# A helical minibinder against a Pop8-like domain

A tryptophan sits on one strand of this target, offering a broad aromatic face to any helix laid across it. The target is a ribonucleases P/MRP subunit Pop8-like domain-containing protein from the fungal family Strophariaceae, and the binder is a helical miniprotein of 88 residues. Every complex described here is a model, and every binding outcome is a prediction drawn from it rather than a measurement.

Target sequence: MQTTFLKAENFYFRLKVAPPTKNDLAIRKTIADALSQSFGQTSAATFLDILWTSEDGKECVIRVQRGDATKVAAALASWKELPRLSVSNESAFLPSILPTNGGL

Starting binder sequence: DDDEIDELAKEFFKELEEIVDGKIGKMDNSNPNSKERKKLLRIMLRVIKEEVEDKLRKIKKEHDPHKREELIEEFRALIILFIRMLKQ

The predicted pose of the binder on its target:
């Protein structure tokens, strides 16, 4: 695996949201609750930036610090309450998870 | 030289904006999905600029010539990757 000295400081998740949820505060609270449930209450304060939420509320793209990516992924995978948040794509490199030609 | 990497970044930002403007110009404005796709492309443009500017700042702060050259090489590779992905 090739290491880079320009370490990516951010990591991006594209999430499917079920049931559809447009409210950024609701999505933010869900992720905070998932982190708290899996890793304790102080993890609820993990930096989270919601970059985009689809018009139908079925998807969003979030940004976290790279060092938190594994923790966030694990918390979401363990979260069994509604709304469900499932990772459809993830990368330190934003263009690889955003549709540029045919979809959103 | 900081002037050289600044000029490389300027050329990249110009090309990036041209690619994004081209994609937006090709969209059918009567399609409601076009508005959301434009918004997503503009968000991507903003985030890519932020990442490139952050890496540029790190290169300028690096005083070890070997590490600095490695950072410049990674910067060039990152720019090429962004351009390639956006043209897909």
């Amino acid at each position: 695996m090739q290491t880079t000295f320009l370490k990516a400081e951010n990591f991006y998740f594209r999430l499917k949201v079920a049931p559809p949820t447009k409210n950024d505060l609701a999505i933010r609270k869900t992720i905070a609750d998932a982190l708290s449930q899996s890793f304790g209450q102080t993890s609820a304060a993990t930096f989270l930036d919601i970059l985009w939420t689809s018009e139908d509320g079925k998807e969003c793209v979030i940004r976290v610090q790279r060092g938190d990516a594994t923790k966030v992924a694990a918390a979401l995978a363990s979260w069994k309450e509604l709304p469900r948040l499932s990772v459809s794509n993830e990368s330190a490199f934003l263009p690889s998870i955003l549709p540029t030609n045919g979809g959103l | 030289d900081d002037d050289e990497i600044d000029e490389l970044a300027k050329e990249f930002f110009k090309e990036l904006e041209e690619i994004v403007d081209g994609k937006i110009g090709k969209m059918d404005n009567s399609n409601p999905n076009s508005k959301e796709r434009k918004k997503l492309l503009r968000i991507m443009l903003r985030v890519i600029k932020e990442e490139v500017e952050d890496k540029l700042r790190k290169i300028k702060k690096e005083h070890d010539p070997h590490k600095r050259e490695e950072l410049i090489e990674e910067f060039r590779a990152l720019i090429i990757l962004f351009i390639r992905m956006l043209k897909q």

The binder's second helix runs from the target's tryptophan, W52, past L51 and Y12 towards F5 and L6 in the N-terminal loop. Its third helix meets that loop as well as target F93 and P95. Each trial makes substitutions in the parent, the best binder so far, and is compared with it.

## 1. M44I

M44I makes the modelled interaction stronger and is carried forward. The methionine, on the second helix, touches target L94, P95 and L98; isoleucine keeps the leucines and lets go of the proline. A compact, less flexible side chain may fit this hydrophobic patch better, although the contacts alone do not explain the gain.

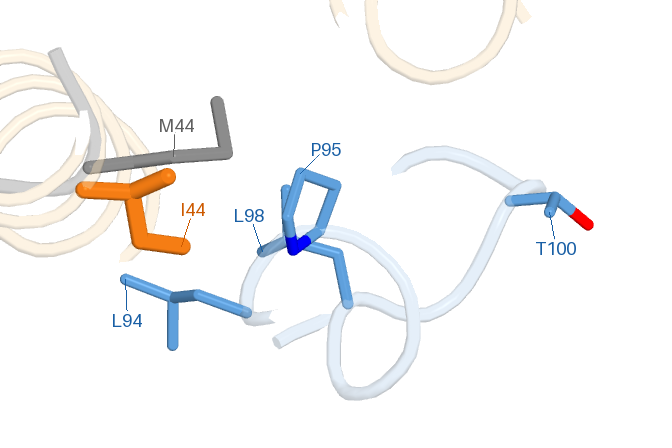
M44I near target L94, P95, L98 and T100, with the old side chain gray, the new one orange and target residues blue. The close-ups each come from a single predicted structure, whose polar contacts are dashed; the text goes by what most predictions agree on, which may be fewer bonds.

## 2. G22A

With G22A, the modelled interaction is essentially unchanged, so the parent stays. Neither residue at this first-helix position makes lasting contact with the target. Alanine generally suits a helix better than glycine, but neither that nor a contact gained between binder M85 and target P95 brings a benefit.

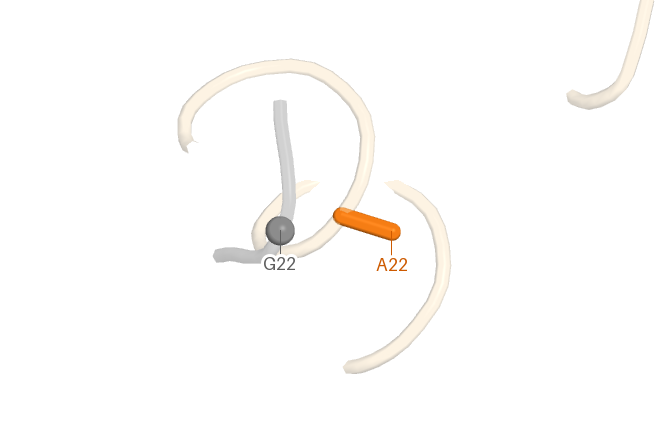
G22A, with no target residue close enough to be drawn.

## 3. L40I/E51L

L40I/E51L makes the modelled interaction much weaker and is discarded. In the parent's second helix, L40 lies against target W52 and L98, while E51 rests on target Y12 and hydrogen-bonds to it. The variant has no reliable placement on the target. Isoleucine changes the shape at 40 and leucine cannot hydrogen-bond through its side chain at 51, so either could be responsible.

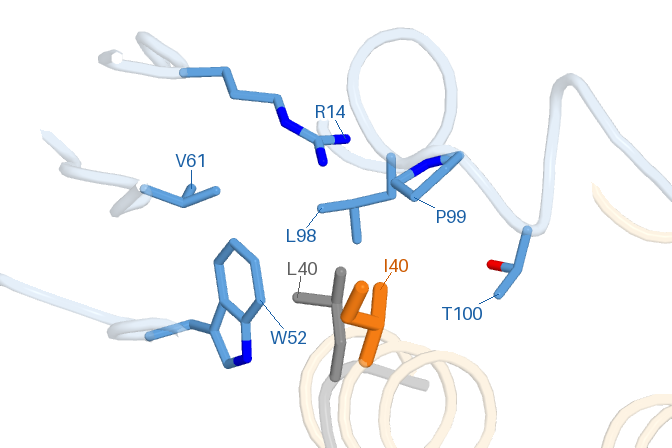
L40I near target R14, W52, V61, L98, P99 and T100.

## 4. E51S

The modelled interaction becomes much weaker with E51S, and the parent is retained. Again the binder's position is uncertain. Serine is polar, but probably too short to reproduce the glutamate's hydrogen bond to target Y12. Read alongside E51L, this suggests that the position needs both reach and a hydrogen-bond acceptor.

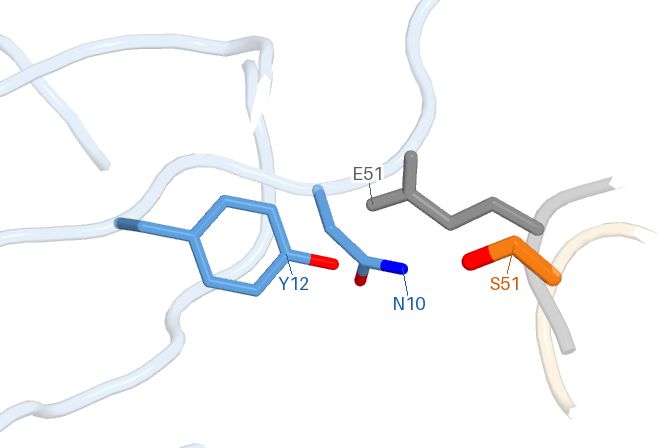
E51S near target N10 and Y12.

## 5. E74I

E74I weakens the modelled interaction and is dropped. From the third helix, the glutamate touches target F5 and hydrogen-bonds to the backbone of target L6. With isoleucine, no dependable arrangement of the complex emerges. The loop's side chains are hydrophobic, but its exposed backbone plausibly needs a polar partner.

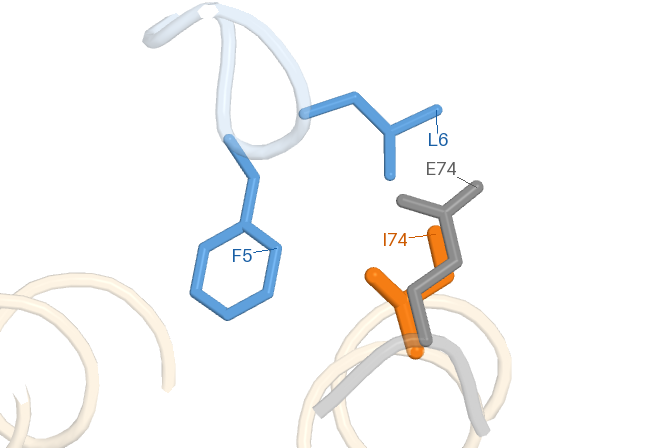
E74I near target F5 and L6.

## 6. E36D/L40V

Together, E36D/L40V leave the modelled interaction much weaker, and neither is kept. Binder E36, on the second helix, contacts target S54, E55 and L104 and hydrogen-bonds to the E55 backbone; binder L40 covers target W52 and L98. The variant cannot be placed with confidence. Valine may leave a gap beside the tryptophan, but both side chains shorten at once, so the cause is unresolved.

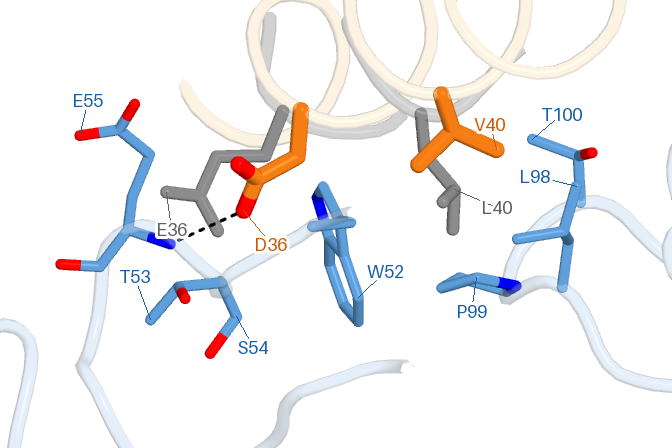
E36D/L40V near target W52, T53, S54, E55, L98, P99 and T100.

## 7. K58R

K58R leaves the modelled interaction about where it was, and the parent stands. Arginine preserves this second-helix lysine's salt bridge to target E9 and adds contact with target F5. Binder D54 also comes close to E9, and those like charges might offset any benefit. Either positive residue appears to serve.

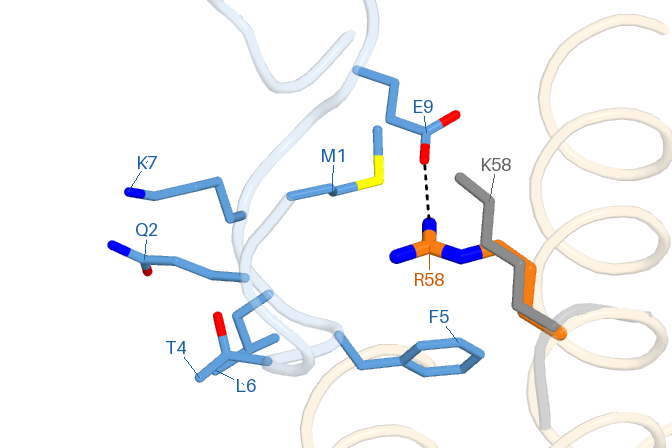
K58R near target M1, Q2, T4, F5, L6, K7 and E9.

## 8. K39R/K55D

The modelled interaction gets stronger with K39R/K55D, which becomes the parent. Both positions lie on the second helix. At 39, lysine's salt bridge to target E55 gives way to a hydrogen bond from arginine to the backbone of target T53. At 55, aspartate touches target L6 just as lysine did, despite the reversed charge. The backbone bond is a possible explanation, but neither substitution can be credited separately.

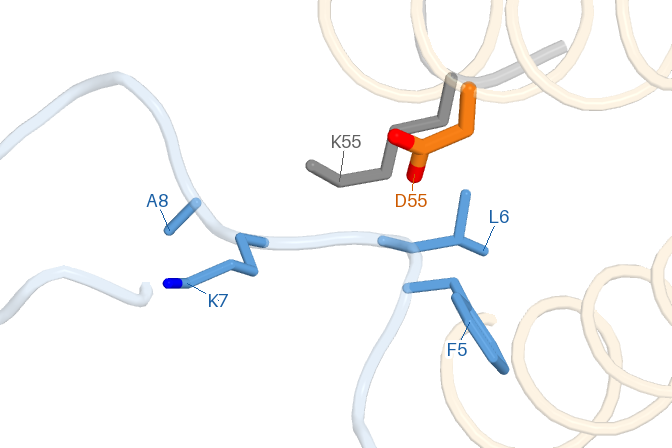
K55D near target F5, L6, K7 and A8.

## 9. L71M

L71M strengthens the modelled interaction and joins the parent. Methionine, like the leucine it replaces on the third helix, lies against target F5 and L6, and binder K67 now reaches F5 as well. A longer, unbranched side chain may mould itself more closely to these loop residues.

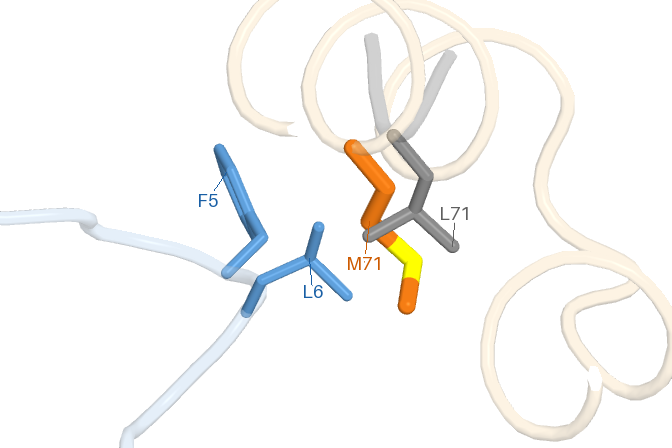
L71M near target F5 and L6.

## 10. R39K/L40Q

R39K/L40Q produces a much weaker modelled interaction and is set aside. Lysine loses the arginine's bond to target T53 and finds no regular partner. Glutamine keeps leucine's contact with target W52 but loses L98 and L104. Target L104 shifts from binder R37 to binder K23 and I44, which evidently does not compensate.

A polar amide in a hydrophobic cluster is the likelier problem, since earlier parents tolerate K39, but this trial does not isolate it.

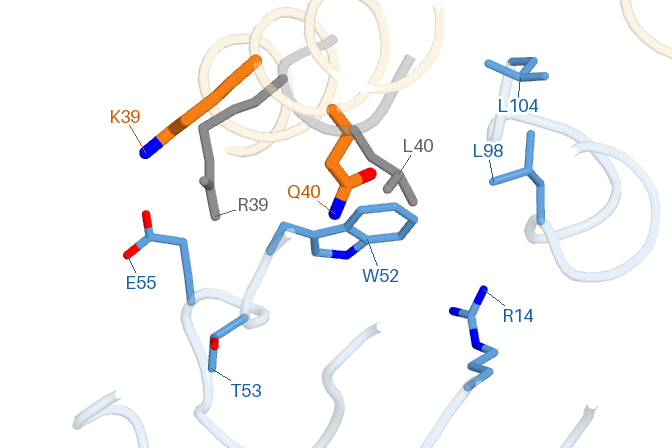
R39K/L40Q near target R14, W52, T53, E55, L98 and L104.

## 11. L81I

The modelled interaction holds roughly level with L81I, so the parent keeps its leucine. Both side chains reach from the third helix to target F93, and isoleucine also touches target M1. This contact seems to accept either hydrophobic shape.

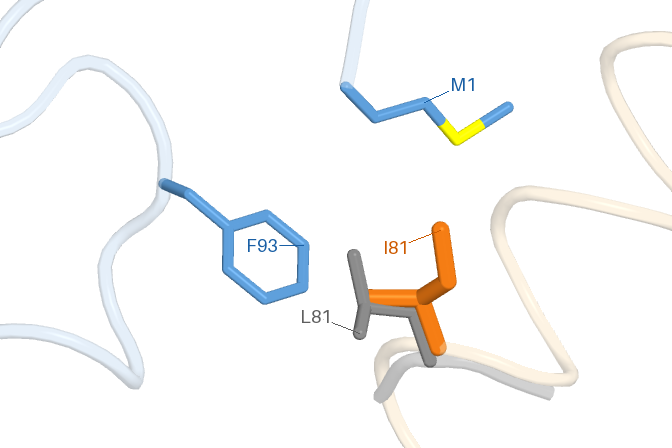
L81I near target M1 and F93.

## 12. I43R

I43R gives a weaker modelled interaction and is not adopted. The isoleucine, on the second helix, lies across target L51 and W52. Arginine still touches L51 and adds a hydrogen bond to its backbone, but leaves the tryptophan. Further along, binder V47 and E51 no longer rest against target Y12. The new bond appears a poor exchange for close hydrophobic fit.

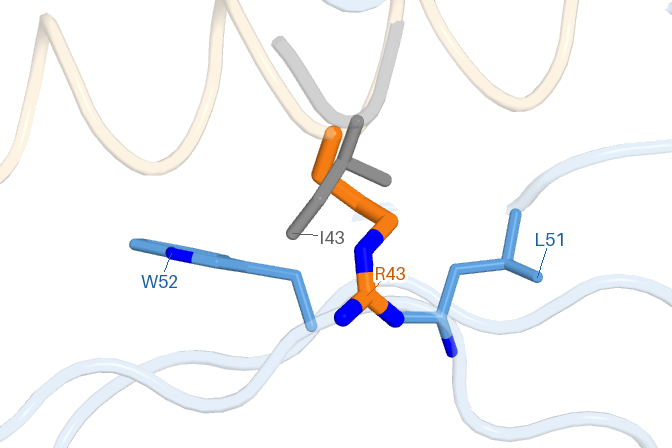
I43R near target L51 and W52.

## 13. E74Q

E74Q makes no appreciable difference to the modelled interaction, and the parent is unchanged. In this parent, the glutamate hydrogen-bonds to the backbone of target T4, F5 and L6. Glutamine gives up the T4 bond and some surrounding contact, but keeps the bonds to F5 and L6. Compared with E74I, this suggests that hydrogen bonding matters here more than negative charge.

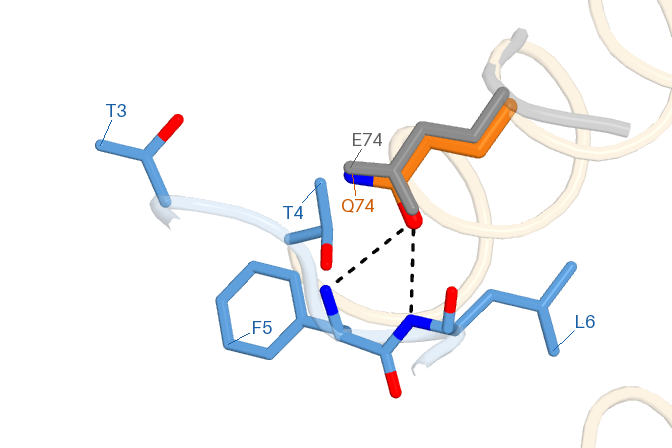
E74Q near target T3, T4, F5 and L6.

## 14. R37A/K58Q

With R37A/K58Q the modelled interaction gets weaker, and the pair is discarded. Binder R37, on the second helix, contacts target L104 and hydrogen-bonds to the backbone of G102; alanine only grazes L104. Glutamine at 58 keeps the lysine's contact with target L6 and its bond to the K7 backbone, but loses the salt bridge to E9.

Like charges also approach each other: binder R46 nears target R63, and binder D54 nears target E9. Either substitution, or both, could account for the decline.

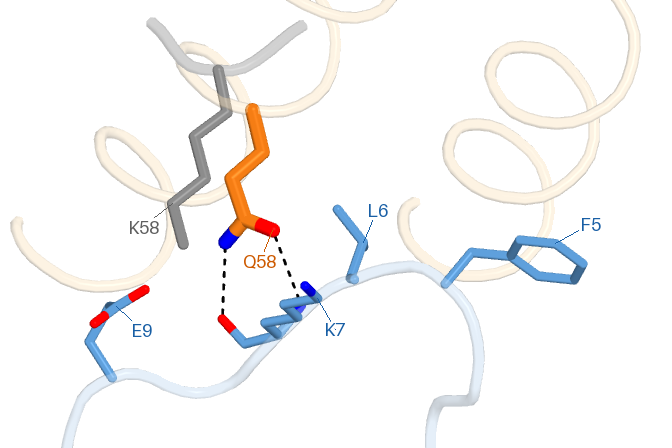
K58Q near target F5, L6, K7 and E9.

## 15. F75N

F75N weakens the modelled interaction, so phenylalanine stays. Its ring extends from the third helix to target L6, whereas asparagine makes no persistent target contact. Binder I59 also loses L6, and binder E51 no longer lies against target Y12. The ring may both cover L6 and help hold the neighbouring helix in place.

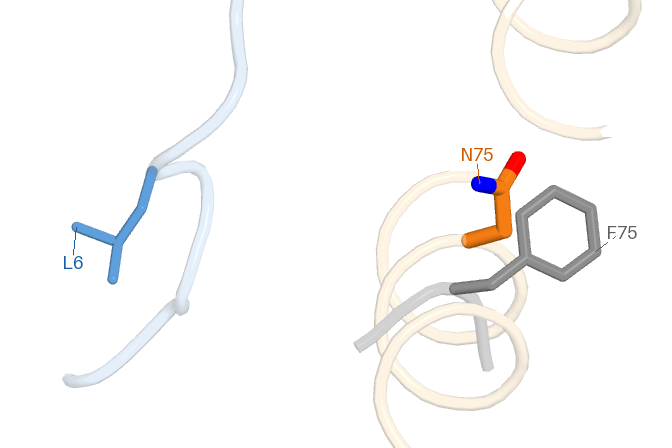
F75N near target L6.

## 16. E36D

On its own, E36D makes the modelled interaction stronger and is carried forward. Aspartate keeps the glutamate's contacts with target S54 and E55, including the bond to the E55 backbone, and remains near that residue's negative charge. It leaves target L104 but gains contact and a backbone hydrogen bond with W52, which binder R39 now touches too.

The shorter side chain may let the helix settle closer to the strand. This points to L40V as the likelier problem in trial 6, although the parent has changed since then.

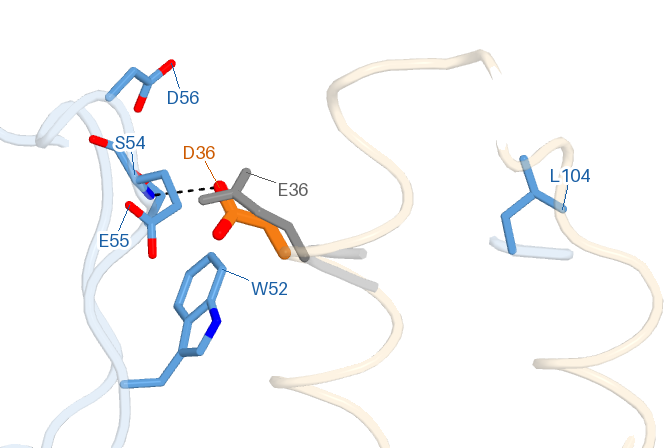
E36D near target W52, S54, E55, D56 and L104.

## 17. D21Q

The modelled interaction is much the same after D21Q, which is not kept. Like position 22 beside it on the first helix, this position has no sustained contact with the target, so removing its charge plausibly matters little.

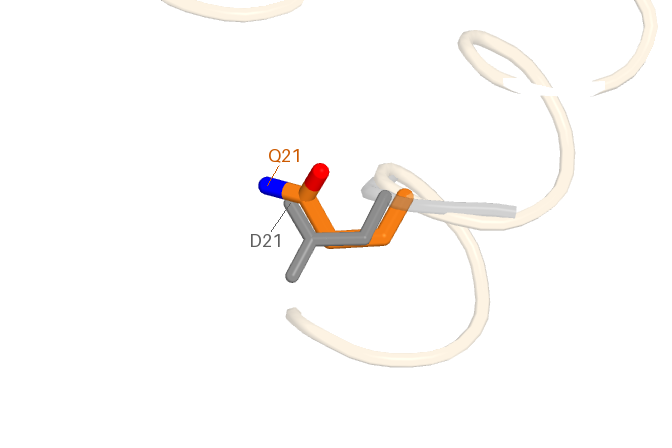
D21Q, with no target residue close enough to be drawn.

## 18. M85A

M85A yields a stronger modelled interaction and is retained. In the parent, this methionine near the end of the third helix touches only target F93. Alanine touches both F93 and P95, while binder L78 loses its contact with F93. A smaller side chain reaching an additional partner suggests that the end of the helix can now approach the target more closely.

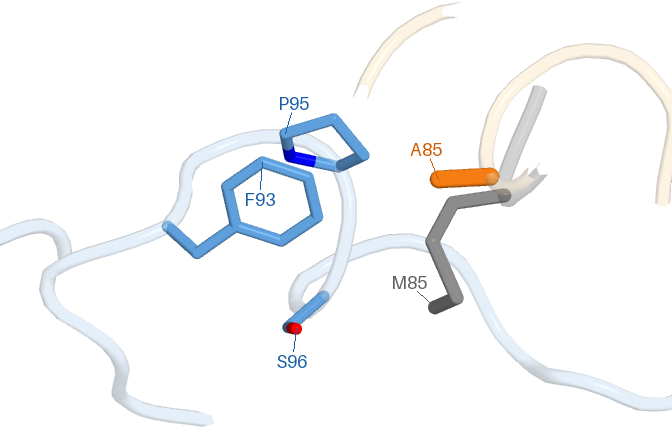
M85A near target F93, P95 and S96.

## The final design

The best design overall carries E36D/K39R/M44I/K55D/L71M/M85A. Its modelled interaction is much stronger than the starting binder's, and its interface is predicted with confidence.

Final binder sequence: DDDEIDELAKEFFKELEEIVDGKIGKMDNSNPNSKDRKRLLRIILRVIKEEVEDDLRKIKKEHDPHKREEMIEEFRALIILFIRALKQ

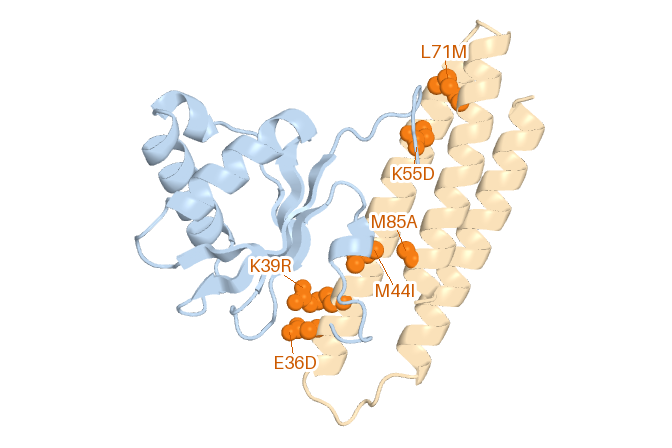
The whole final complex, with the target pale blue, the binder pale orange and the side chains that differ from the start shown as orange spheres.

## What this target wants from a binder

The predictions favor a hydrophobic face on the second helix, with binder L40, I43, I44 and V47 covering target L51, W52, L94 and L98. Keep leucine at 40, where every replacement comes in a pair predicted to bind far more weakly, and avoid arginine at 43.

Around that face, they favor polar side chains of the right length: aspartate at 36 beside target W52 and E55, glutamate at 51 for target Y12, and glutamate or glutamine at 74 for the N-terminal loop's backbone. Avoid serine at 51 and isoleucine at 74. Lysine or arginine at 58 pairs with target E9. Binder E50 pairs with target R63, though it is never varied, and the support for binder R37, R39 and D55 comes only from paired substitutions.

On the third helix, the models favor methionine at 71 against target F5 and L6, and phenylalanine over asparagine at 75. Target F93 and P95 are covered by leucine or isoleucine at 81, phenylalanine at 82 and a small alanine at 85. Throughout, the predictions favor close fit over added bulk, and warn against trading hydrophobic contact for a polar group.